Biochemist: The target is a carboxymuconolactone decarboxylase-like domain-containing protein from Bacillariophyta.

Its sequence is: MSTTKKNQGDADDERNYAYVPTSTNFSARYAGPTQLTPEQETLRQSILASRPHTGLSGPFGPWLAVPPIANPSQQLGRVVRYETSLKFRESELVILLTGAKYKSEAEFDIHVQEARRAGVGWDVIHSIPRGKLLSGTTVGGRPLPKDEVEFSLENVKKCMIPMLENEHEECKVQVDETDTTNIEEARRRTKEREVSILLFAAELLDRSTVTDETYAQTKEVLGDDSVLVEITAIIGYYAYVGMTLNVFRIPSAMPPMS

The starting nanobody, numbered sequentially, is: EVQLVESGGGLVQPGRSLTLSCAASGFTIEYSSLGWYRQAPGKQRELVAAISYRYTNYADSVKGRFTISRDNAKNSIYLQMNSLRPEDTALYYCAIGDERANYYLPKGFVLYWGQGTQVTVSS

Structural biologist: Every structure and every effect on binding here comes from computation rather than experiment.

Biochemist: What happens with methionine in place of Glu99, in the binder's CDR3?

Structural biologist: The starting design has no reliable pose, so Glu99's contacts are unknown. The substitution is predicted to be beneficial, and this variant becomes the incumbent. Met99 rests against the target's Tyr82, which suggests that a flexible, uncharged side chain suits this spot better than a carboxylate.

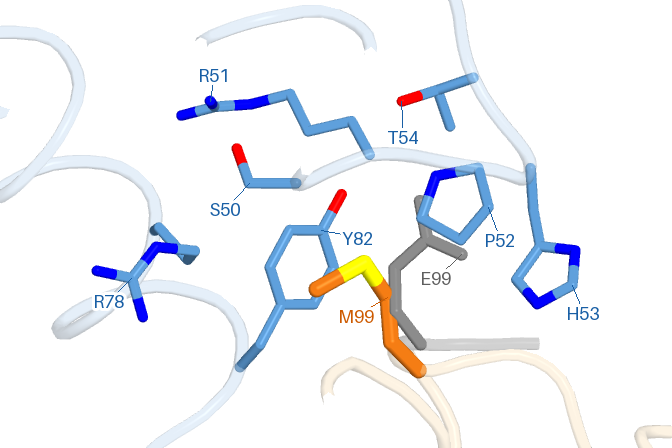
Methionine (orange) in place of the binder's Glu99 (gray), with target residues in blue, including Ser50, His53 and Tyr82. Here and below, any dashes link polar atoms that lie close in one sampled model; only those that persist from model to model count as bonds in the text.

Biochemist: And leucine in place of Arg100, next door?

Structural biologist: Arg100 forms a salt bridge with the target's Glu114 and lies against Tyr82, Phe88 and the like-charged Arg117. Predicted affinity falls sharply, so arginine stays. No convincing pose emerges, perhaps because leucine has neither the reach nor the charge to pair with Glu114.

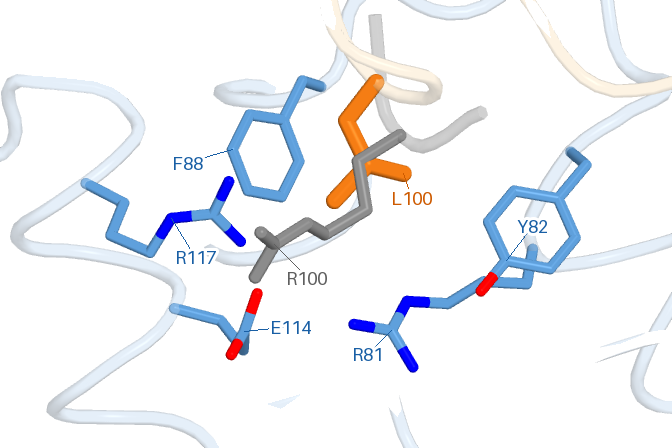
Leucine in place of Arg100, with target residues Arg81, Tyr82, Phe88, Glu114 and Arg117.

Biochemist: What about histidine in place of Asn102, also in CDR3?

Structural biologist: Asn102 hydrogen-bonds to the target's backbone at Thr84 and Leu86. This step is predicted to be deleterious and is dropped. Histidine keeps the Leu86 bond, trades Thr84 for the backbone of target Arg81, and touches Tyr82. Meanwhile the binder's Tyr53 loses its hydrogen bond to target Glu83, so accommodating the ring may disturb nearby contacts.

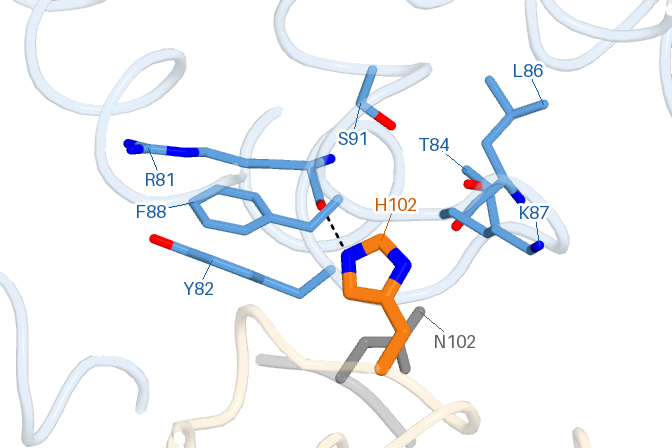
Histidine in place of Asn102, with target residues including Arg81, Tyr82, Thr84 and Leu86.

Biochemist: Further along that loop, how does glutamate in place of Tyr104 fare?

Structural biologist: Tyr104 contacts the target's Lys87 and Asp176 and hydrogen-bonds to the backbone of Ser85. Predicted affinity rises, and Glu104 joins Met99 in the incumbent. Glutamate touches only Lys87, whose positive charge may suit it, although no salt bridge appears. Elsewhere, the binder's Asn102 loses its bond to target Thr84, but the binder's Asp60 is no longer close to target Asp179, possibly easing repulsion.

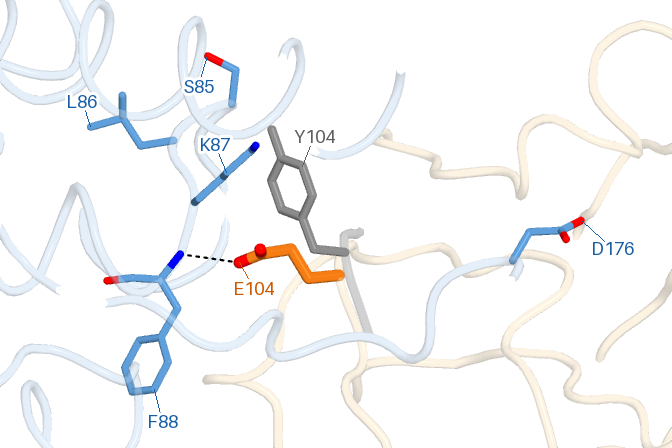
Glutamate in place of Tyr104, with target residues including Ser85, Lys87 and Asp176.

Biochemist: What does serine in place of Asp98 do?

Structural biologist: This CDR3 aspartate leans on the target's His53. Predicted affinity falls, and the incumbent stands. Serine makes no lasting target contact, so losing His53 may be the cost. New contacts from the binder's Leu4, Met99 and Gln115 to the target's Thr4, Arg78 and Thr3, respectively, apparently do not compensate.

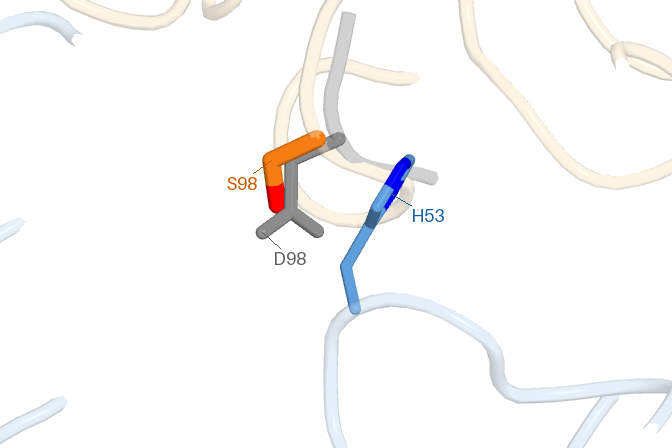
Serine in place of Asp98, with the target's His53.

Biochemist: And aspartate in place of Gly97, just before it?

Structural biologist: Gly97 only grazes the target's His53. The substitution is predicted to be strongly deleterious, so glycine remains. The variant cannot be placed reliably on the target. So slight a contact hardly explains that; CDR3 may need glycine's flexibility, or lack room for a charged side chain.

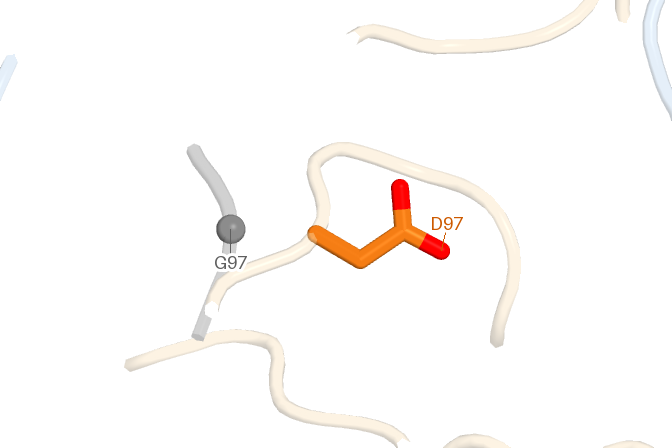
Aspartate in place of Gly97, overlaid on the incumbent's pose, with no target residue near enough to draw.

Biochemist: Suppose the binder has tryptophan in place of Arg100?

Structural biologist: In the incumbent, Arg100 still pairs with the target's Glu114 and touches Tyr82 and Phe88, close to the positive Arg81 and Arg117. There is a large fall in predicted affinity, and arginine is retained. As with leucine, the pose is uncertain. Both hydrophobic replacements give up the salt bridge, which seems to matter more than relief from neighboring positive charges.

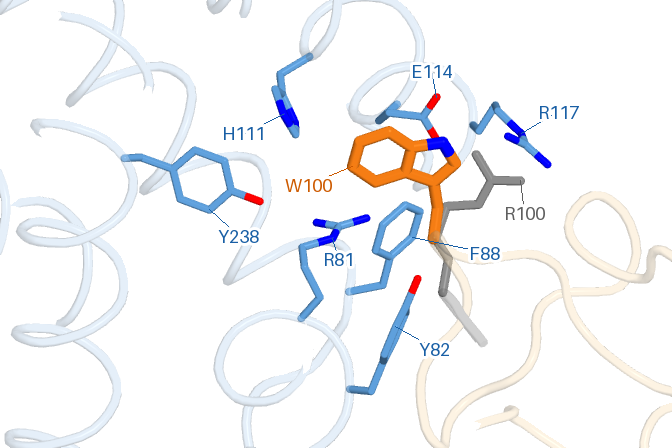
Tryptophan in place of Arg100, with target residues including Tyr82, Phe88, Glu114 and Arg117.

Biochemist: How about glutamine in place of Met99?

Structural biologist: Met99 now sits against the target's His53 and Tyr82. This step is predicted to be beneficial, giving an incumbent with Gln99 and Glu104. Glutamine keeps the Tyr82 contact, gives up His53 and hydrogen-bonds to the backbone of target Ser50. That bond probably explains the gain: glutamine is uncharged and similar in length to methionine, but its amide can donate a hydrogen bond, unlike methionine or charged glutamate.

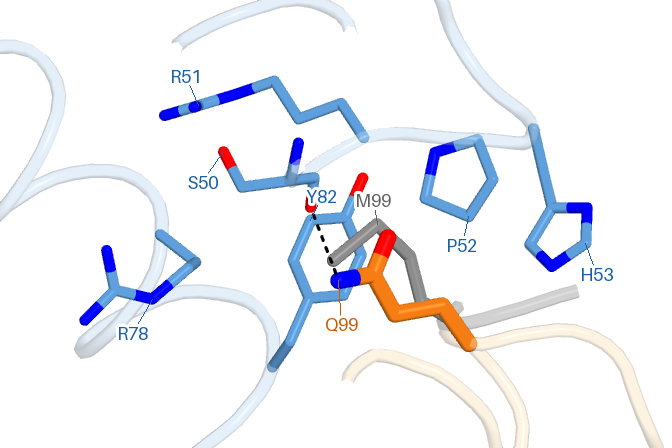
Glutamine in place of Met99, with target residues including Ser50, His53 and Tyr82.

Biochemist: What follows from methionine in place of Phe109, later in CDR3?

Structural biologist: Phe109 nestles against the target's Phe88 and Arg117. The substitution is predicted to be neutral and is not carried forward. Methionine keeps only Phe88, while the binder's Arg100 gains contact with target Thr54. Another sizable hydrophobic side chain can apparently stand in for the ring.

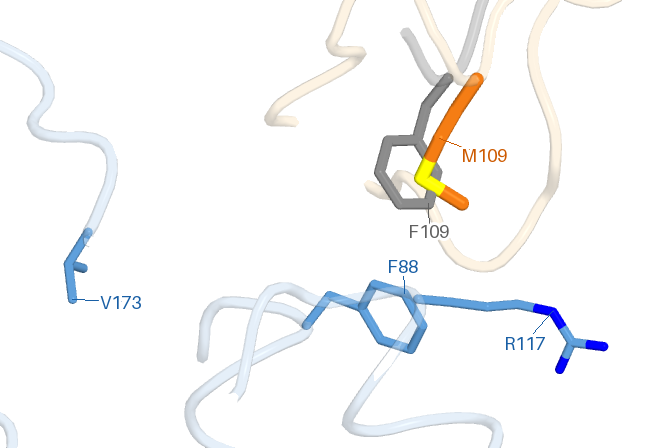
Methionine in place of Phe109, with target residues Phe88, Arg117 and Val173.

Biochemist: Over in CDR1, what about arginine in place of Tyr31?

Structural biologist: Tyr31 lies across the target's Ala49, Ser50, Pro52 and Arg78. With arginine, predicted affinity falls, so tyrosine stays. Arg31 forms a salt bridge with target Glu83, but loses the first three contacts and presses against the positive Arg78. Lost packing and repulsion probably outweigh the new ion pair.

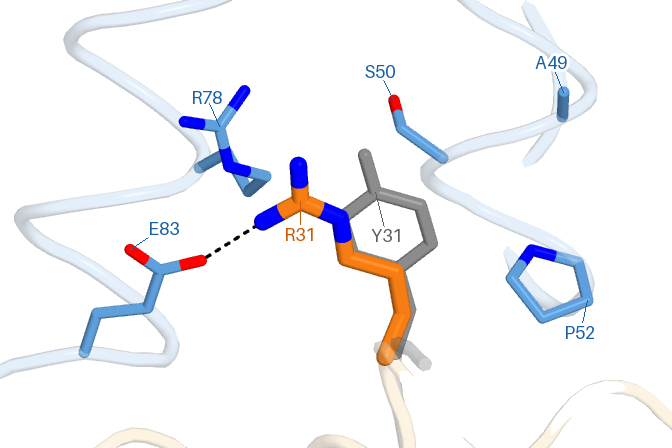
Arginine in place of Tyr31, with target residues Ala49, Ser50, Pro52, Arg78 and Glu83.

Biochemist: And glutamine in place of Val110, in CDR3?

Structural biologist: Val110 has no consistent contact with the target. Predicted affinity falls steeply, leaving the incumbent unchanged. The variant has no dependable pose, and target contacts do not explain why. Valine might support the loop's shape through hydrophobic packing within the nanobody.

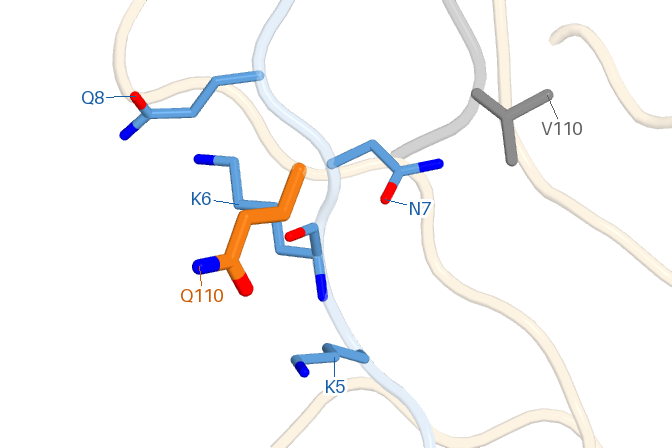
Glutamine in place of Val110, overlaid on the incumbent's pose, with target residues Lys5, Lys6, Asn7 and Gln8.

Biochemist: In CDR2, what does leucine in place of Ser52 do?

Structural biologist: Ser52 just brushes the target's Tyr82. This step is predicted to be highly deleterious, and serine is kept. No trustworthy arrangement of the complex results. Leucine may be too bulky for this spot, though there are no contacts to confirm it.

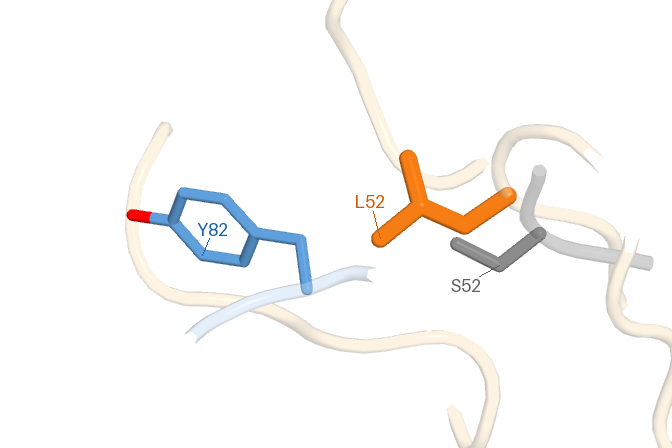
Leucine in place of Ser52, with the target's Tyr82.

Biochemist: Back in CDR3, how does glutamine in place of Leu111 compare?

Structural biologist: Leu111 rests on the target's His53. Predicted affinity is about the same, so the incumbent keeps leucine. Glutamine hydrogen-bonds to His53 instead, and the binder's Arg100 picks up target Thr54. Histidine offers both a flat face and polar nitrogens, which may make either partner acceptable.

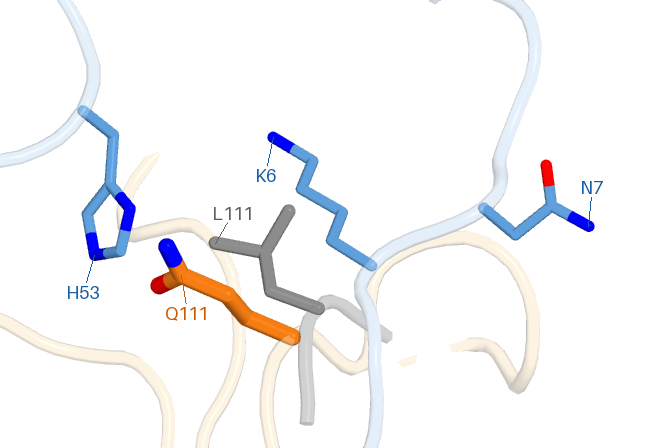
Glutamine in place of Leu111, with target residues Lys6, Asn7 and His53.

Biochemist: What about tyrosine in place of Gln99?

Structural biologist: Gln99 bonds to the target's Ser50 backbone and touches Tyr82. Predicted affinity falls a long way, and glutamine stays. The binding mode becomes uncertain. A large, rigid ring probably cannot fit where the slimmer methionine and glutamine do, or reproduce the amide's hydrogen bond.

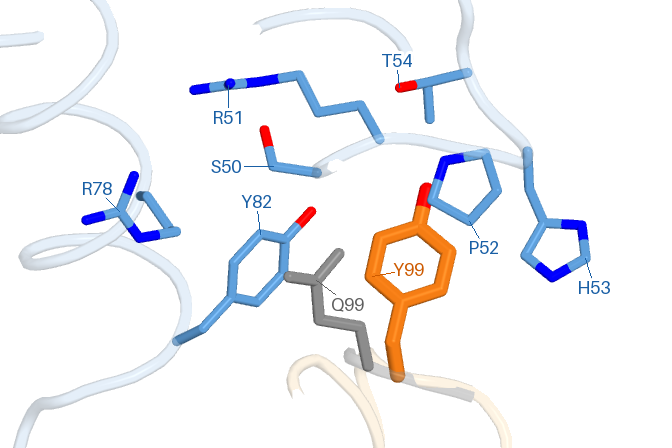
Tyrosine in place of Gln99, with target residues including Ser50, His53, Arg78 and Tyr82.

Biochemist: Which design ranks highest overall?

Structural biologist: The one with glutamine in place of Glu99 and glutamate in place of Tyr104. Its predicted affinity is far above the start's, though confidence in the modelled interface is only moderate.

Its sequence is: EVQLVESGGGLVQPGRSLTLSCAASGFTIEYSSLGWYRQAPGKQRELVAAISYRYTNYADSVKGRFTISRDNAKNSIYLQMNSLRPEDTALYYCAIGDQRANYELPKGFVLYWGQGTQVTVSS

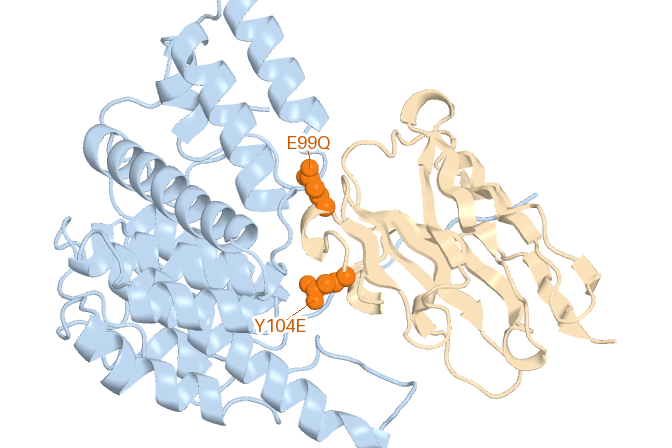
The whole final complex, with the target pale blue, the binder pale orange, and the binder's Gln99 and Glu104 side chains as orange spheres.

Biochemist: So what does this target want from a binder?

Structural biologist: The predictions favor an interface carried mainly by CDR3. They prefer an uncharged amide at binder position 99 for the target's Ser50 and Tyr82, arginine at 100 for Glu114, compact asparagine at 102 for the Leu86 backbone, and glutamate at 104 beside Lys87. Aspartate at 98 suits the target's His53, and tyrosine at 31 covers its patch around Pro52. There is some latitude at 109, for phenylalanine or methionine, and at 111, for leucine or glutamine.

The binder's Tyr55 also hydrogen-bonds to target Glu230, Tyr103 bonds to the target's Ser85 backbone, and Lys107 pairs with target Glu177, but no substitution tests their importance.

The predictions disfavor hydrophobic replacements for the binder's Arg100, a carboxylate or bulky ring at 99, and positive charge at 31. They also favor preserving its Ser52, Gly97 and Val110, where substitutions are very costly despite little or no contact with the target.